Designing a minibinder against osmotically inducible protein C

This site on osmotically inducible protein C from Caulobacteraceae poses a mixed chemical problem. Its helices present methionine, tyrosine, valine and proline among lysines, glutamates, an arginine and a histidine, so a binder must cover greasy surface while accommodating polar groups that are costly to strip of water.

Target sequence: MASVHADLGETPYAVAIAAGHHRLTADEPKGLGGADAGASPFGYVLSGLGACSAITLRMYCEHKAWPPVGVHVALTLRIIDGQRVIERVVSFDEGLDEGQVQRLAEVVEKTPVTLALKAGMTINTTIE

Starting binder, a helical design of 71 residues: SSARERAARRIRRALDRGGVRGAISAMFDIMLPDPGEEEGTPAERREADRFASRAFFVAMPEPESVRDFLQ

Predicted structure:
Amino acid sequence: MASVHADLGETPYAVAIAAGHHRLTADEPKGLGGADAGASPFGYVLSGLGACSAITLRMYCEHKAWPPVGVHVALTLRIIDGQRVIERVVSFDEGLDEGQVQRLAEVVEKTPVTLALKAGMTINTTIE
Amino acid sequence: SSARERAARRIRRALDRGGVRGAISAMFDIMLPDPGEEEGTPAERREADRFASRAFFVAMPEPESVRDFLQ
Repeated sequence: MASVHADLGETPYAVAIAAGHHRLTADEPKGLGGADAGASPFGYVLSGLGACSAITLRMYCEHKAWPPVGVHVALTLRIIDGQRVIERVVSFDEGLDEGQVQRLAEVVEKTPVTLALKAGMTINTTIE
Repeated sequence: SSARERAARRIRRALDRGGVRGAISAMFDIMLPDPGEEEGTPAERREADRFASRAFFVAMPEPESVRDFLQ
């Protein structure tokens, strides 16, 4: 079970995050009253998508016994015609041919986080 | 359906032989078959693809739950 705890104390707006035994910090920029002590919430959303993209592509390369080239994922959240759009640019270090890169373009569209973000997810909220 | 059950059996065999990484490899073969390796009708392939995609969604955050999901 994937589980995360996020705790904001009295100081705006640093959030201590525990993702399993890993510790992260989120915040907001100073223009919003934060201390810029960590990535913004949407920065973490993009980070999850980027990490999932890179890992899935590497796993596919391993599955096909293709060279384990470096995988680079650049993600930008933009507003286009009043809608949020994620632009994802994927590139690879040398070692793959055009057909391999084209197959990886298909693979990246099937990552779990890509599919979840495209479909949306149900969020059930309880206040105790 | 029989397409979902065949996909489940294929992934289970891969899980038994190579653990979760083996299961993920089988999921890739189902979701992304090489050209000329597609099997079944288009409807059967879509059903198998949907099942393998759901299994992959389980495998990445909860690898220990894959076997139960395949039931």

All structures and binding outcomes here are computed rather than measured. Each round makes one or more swaps in the reference, the best binder so far.

1. Asp34Tyr replaces a binder loop residue that forms salt bridges with target Lys64 and Arg103. The binder bearing it is predicted to stick about as well as the reference, which remains the starting design. Tyrosine lies against both basic residues, while binder Pro33 loses its backbone hydrogen bond to target Arg103. The ring's packing may roughly repay the lost polar contacts.

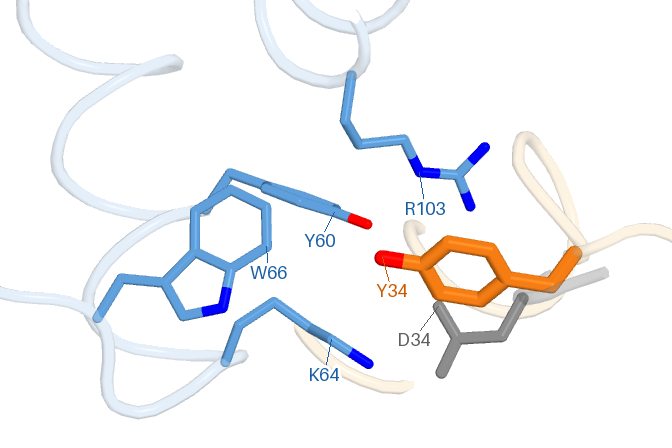
Asp34Tyr, with the old side chain gray, the new one orange, and target Tyr60, Lys64, Trp66 and Arg103 blue. Throughout, dashed lines are the polar contacts of just the one model drawn; the text counts only contacts that most of the models share.

2. Leu32Asn/Asp34Trp changes that aspartate along with a loop leucine resting against target Glu106, Val107 and Lys110. The predicted effect is a looser hold. Of these side-chain contacts, asparagine keeps only Val107, while tryptophan meets target Lys64, Trp66 and Arg103 without salt bridges. Lost nonpolar cover or lost charge pairing could be responsible.

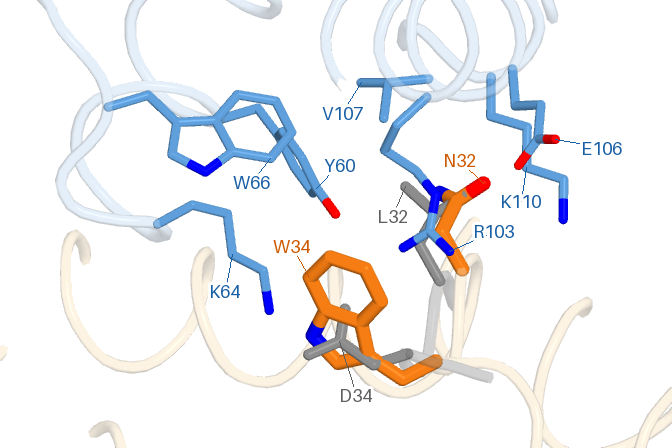
Leu32Asn/Asp34Trp near target Lys64, Trp66, Arg103 and Val107.

3. Arg21Asn, in the binder's second helix, removes a side chain that lies on target Met59 and pairs with target Glu62. The variant seems, by prediction, to bind about as strongly as the reference and is not kept. Asparagine finds no lasting partner, suggesting that the arginine's contacts add little in this background.

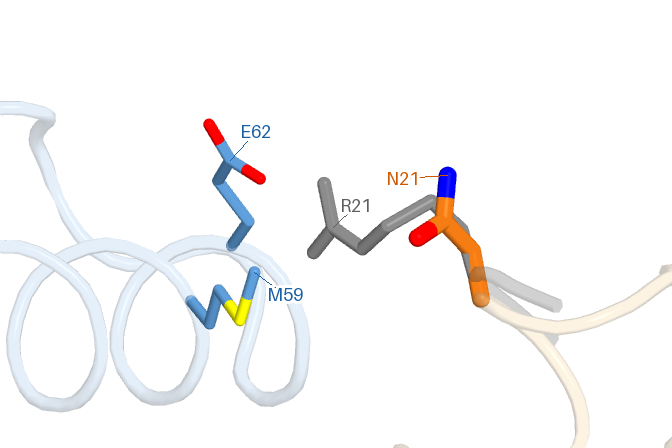
Arg21Asn beside target Met59 and Glu62.

4. Ser25Asp/Arg54Pro alters a second-helix serine hydrogen-bonded to target His63 and a third-helix arginine with no persistent target contact. The binder bearing both is predicted to stick worse than the reference. Aspartate still touches His63 but loses the hydrogen bond, and proline, which makes no contact, may disturb its helix. Either could explain the loss.

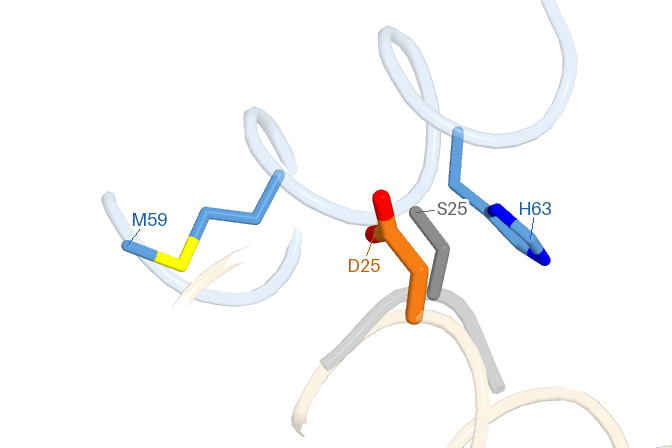
Ser25Asp beside target Met59 and His63.

5. Ser25Asn changes only the serine that bonds to target His63. The computed hold is tighter, and this design becomes the reference. Asparagine stays against the histidine, now with a hydrogen bond involving backbone, and binder Arg21 gains packing against target Glu62. The longer, neutral amide probably offers better bonding geometry than the hydroxyl.

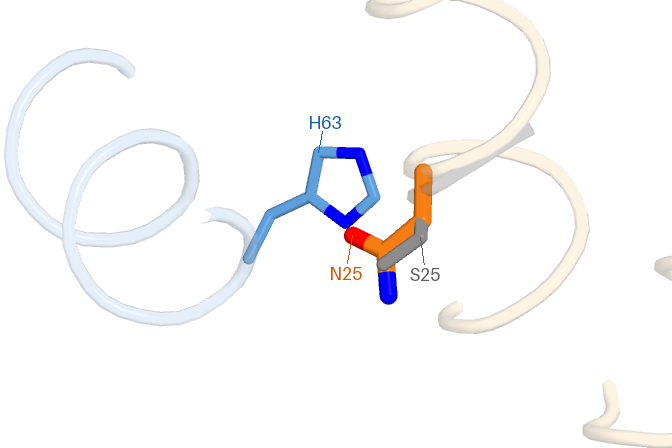
Ser25Asn beside target His63.

6. Phe28Ile/Met60Gly shrinks two helical binder residues: the phenylalanine covers target Thr56, Met59, Tyr60 and His63, and the methionine touches target Met59 and Pro112. In the model, the variant appears to bind less strongly than the reference. Isoleucine reaches only Tyr60, and glycine loses contact altogether. Gains elsewhere, including a salt bridge from binder Asp29 to target Lys64, apparently cannot replace that packing, though the two swaps cannot be judged separately.

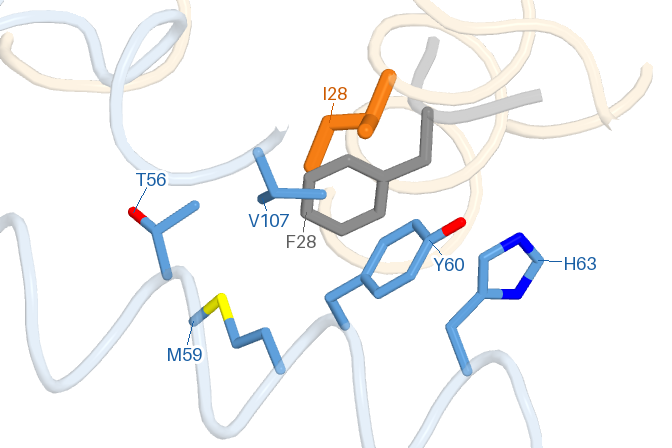
Phe28Ile among target Thr56, Met59, Tyr60, His63 and Val107.

7. Leu32Phe replaces the loop leucine, which now touches target Glu106 and Val107 and has a backbone hydrogen bond with target Arg103. The binder bearing it is predicted to stick better and becomes the reference. Phenylalanine preserves those contacts and also leans on target Tyr60, Arg103 and Lys110. Its broad ring likely fills the space between the tyrosine, the valine and the aliphatic stems of the charged residues more completely.

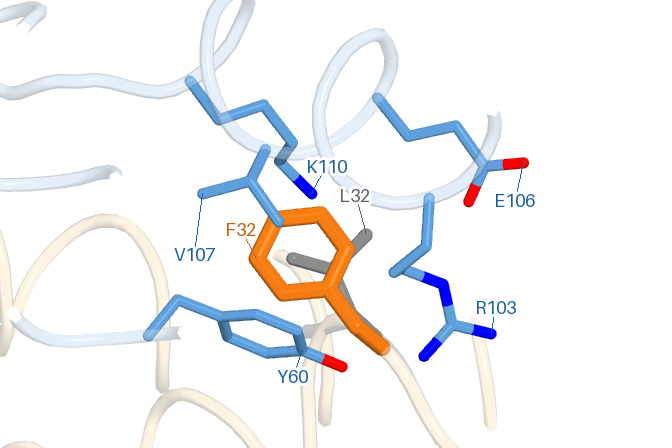
Leu32Phe among target Tyr60, Arg103, Glu106, Val107 and Lys110.

8. Glu62Asp shortens a binder loop residue that just grazes target Met1. The modelled hold is neither tighter nor looser, so the reference stands. Aspartate settles against Met1 and hydrogen-bonds to its backbone, but a bond to a presumably mobile chain end may be worth little.

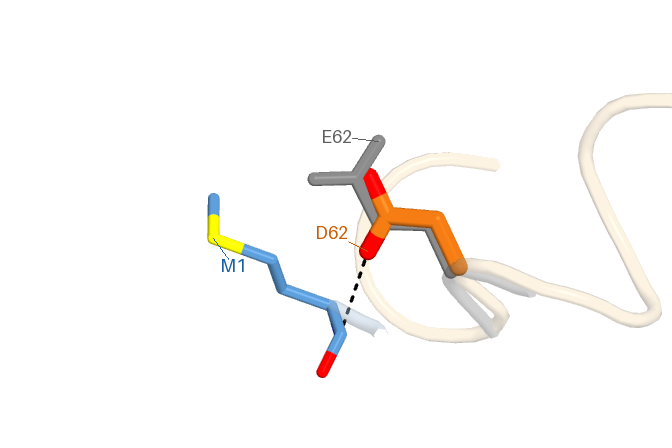
Binder Glu62Asp beside target Met1.

9. Asn25Tyr/Phe32Ile replaces both the amide at target His63 and the ring lodged among target Tyr60, Arg103, Glu106, Val107 and Lys110. The variant is predicted to bind far less strongly than the reference. Tyrosine retains the His63 contacts, but isoleucine gives up the packing against Tyr60 and Arg103, and binder Arg21 leaves target Met59. A poorly filled hollow and crowding by the tyrosine may both contribute.

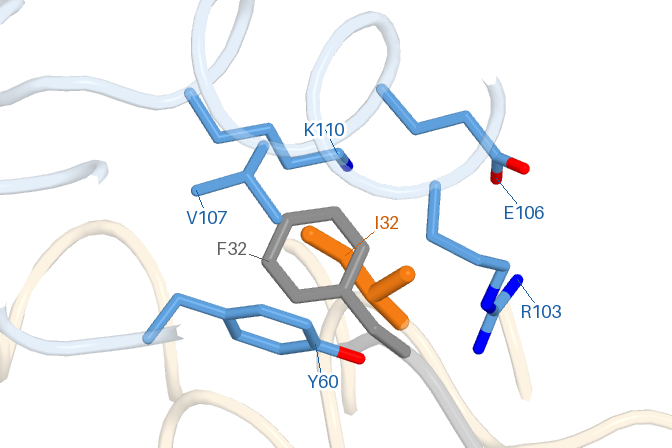
Phe32Ile among target Tyr60, Arg103, Glu106, Val107 and Lys110.

10. Glu47Arg/Pro61Val changes two residues of the binder's third helix, a glutamate without a stable target partner and a proline that brushes target Met1 and Ala2. The binder bearing both is expected to stick better and becomes the reference. Arginine also stays out of contact, while valine forms main-chain hydrogen bonds with Met1 and Ala2. Replacing proline frees a backbone NH, which may help, but the charge reversal could also matter.

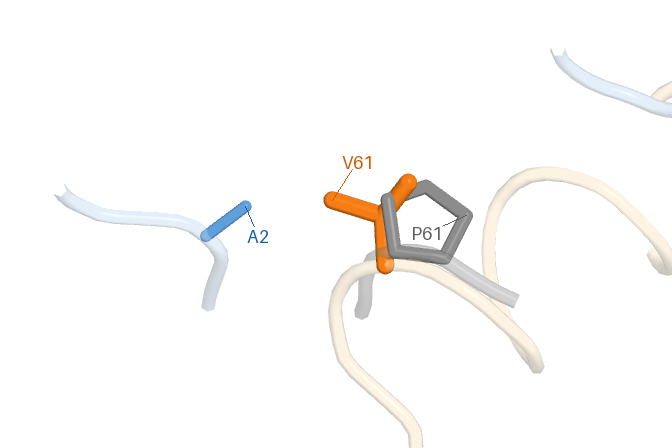
Pro61Val beside target Ala2.

11. Asp49Trp removes a third-helix carboxylate paired with target Lys110. The predicted hold is looser than that of the reference. Tryptophan lies against the lysine, while binder Met31 loses touch with it and binder Phe32 with target Glu106. The indole probably both forfeits a useful salt bridge and unsettles neighbouring packing.

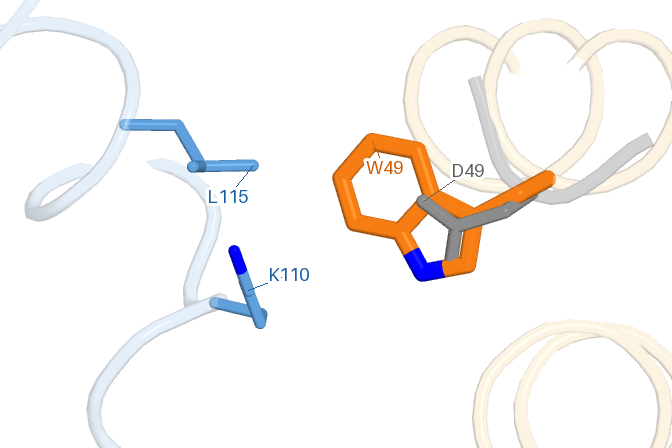
Asp49Trp beside target Lys110 and Leu115.

12. Glu64Tyr, in the binder's fourth helix, replaces a residue in marginal contact with target Met1. The variant seems in the model to bind about as strongly as the reference, which stays. Tyrosine has no settled contact, and binder Val61 loses its main-chain bonds to target Met1 and Ala2. That this costs so little cautions against crediting those bonds for the gain in round 10.

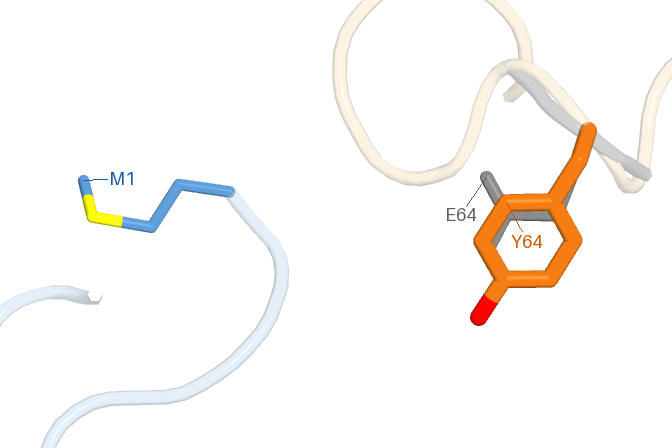
Glu64Tyr near target Met1.

13. Asp34Leu puts an aliphatic group in place of the loop carboxylate bridging target Lys64 and Arg103. The binder bearing it is predicted to stick worse than the reference. Leucine scarcely reaches either residue. Unlike the tyrosine in round 1, it seems to surrender the salt bridges without supplying packing in return.

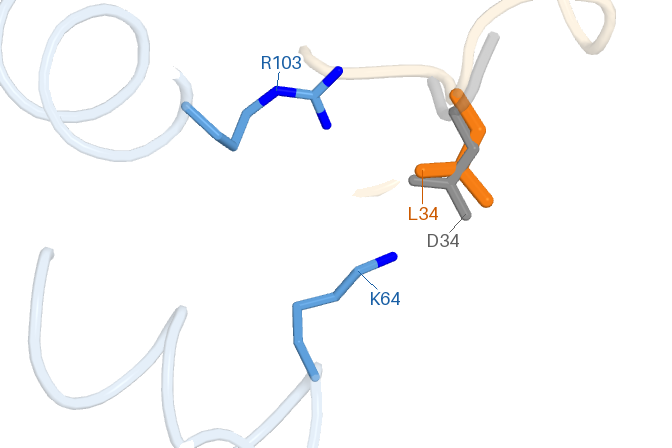
Asp34Leu beside target Lys64 and Arg103.

14. Arg21Lys/Phe57Val alters the arginine, which now bonds to the backbone of target Met59, rests on that residue and pairs with target Glu62, and a third-helix ring on target Pro112. The computed effect is a looser hold. Lysine keeps only the salt bridge, and valine touches target Pro112 and Leu115. Since losing the arginine is tolerated in round 3, the smaller side chain at 57 is a plausible cause, but the background differs and neither swap is isolated.

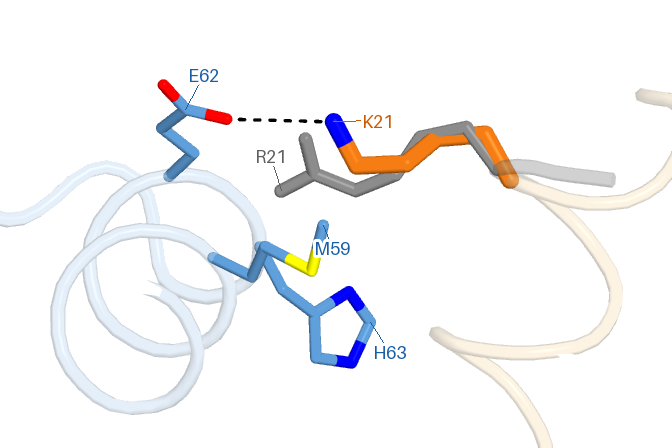
Arg21Lys near target Met59, Glu62 and His63.

15. Asn25Ile/Glu62Lys replaces the amide bonded to target His63 and the binder glutamate lying against target Met1. The variant appears, as modelled, to bind far less strongly than the reference. Lysine still touches Met1, but isoleucine meets His63 without a hydrogen bond. Binder Arg21 also loses target Met59, and binder Asp29 its packing against His63. This points to a disturbed second helix, although the charge reversal may share the blame.

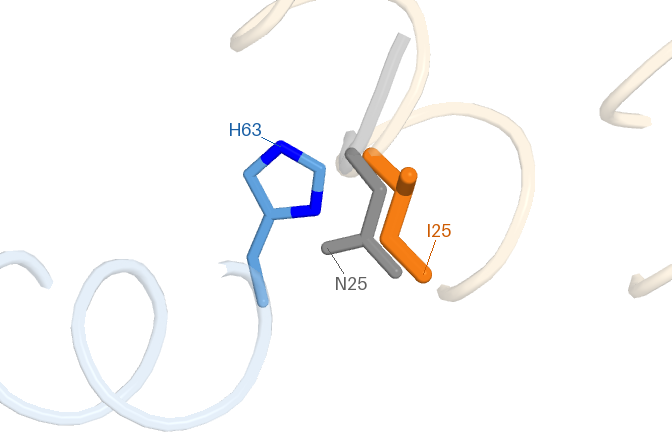
Asn25Ile beside target His63.

16. Arg21Asp/Asp34Phe removes the arginine at target Met59 and Glu62 and the aspartate paired with target Lys64 and Arg103. The binder bearing both is predicted to stick worse than the reference. The new aspartate falls out of contact, and phenylalanine lies against the basic pair. Binder Asp29 gains a salt bridge to target Lys64, apparently too little to compensate. Given that tyrosine is tolerated at 34, repulsion between binder Asp21 and target Glu62 is a reasonable but unproven explanation.

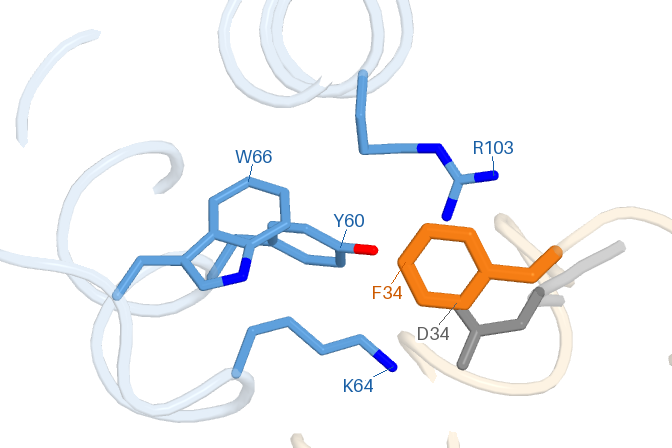
Asp34Phe near target Tyr60, Lys64, Trp66 and Arg103.

The best design is the reference from round 10, carrying Ser25Asn/Leu32Phe/Glu47Arg/Pro61Val. It is predicted to bind far better than the start, and its interface is modelled with confidence.

Final sequence: SSARERAARRIRRALDRGGVRGAINAMFDIMFPDPGEEEGTPAERRRADRFASRAFFVAMVEPESVRDFLQ

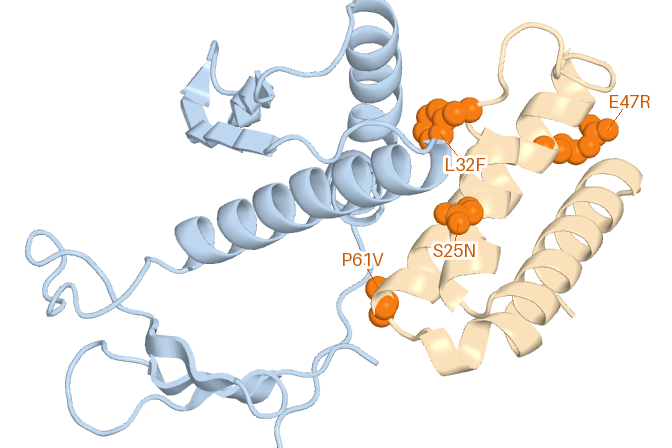
The final complex, with the target pale blue, the binder pale orange and the side chains that differ from the start as orange spheres.

The predictions most clearly favor two features in a binder for this target, each supported by a single swap: asparagine at 25 to hydrogen-bond with target His63, and phenylalanine at 32 to fill the space by target Tyr60, Arg103 and Val107. They also favor large nonpolar residues at binder 28, 57 and 60 over the target's Thr56, Met59 and Pro112 patch, though that evidence comes from paired swaps. Binder Phe56 sits there too, untested.

Against the target's basic residues, the predictions favor aspartate at binder 49 for Lys110 and at binder 34 for Lys64 and Arg103, where tyrosine is also tolerated. Binder Arg47 and Val61 are supported only as a pair, and single swaps at binder 21, 62 and 64 make little predicted difference. The changes to avoid are leucine at 34 and tryptophan at 49 and, less certainly, smaller residues in the nonpolar patch or at 32, acidic or bulky ones at 25, and proline in the middle of the third helix.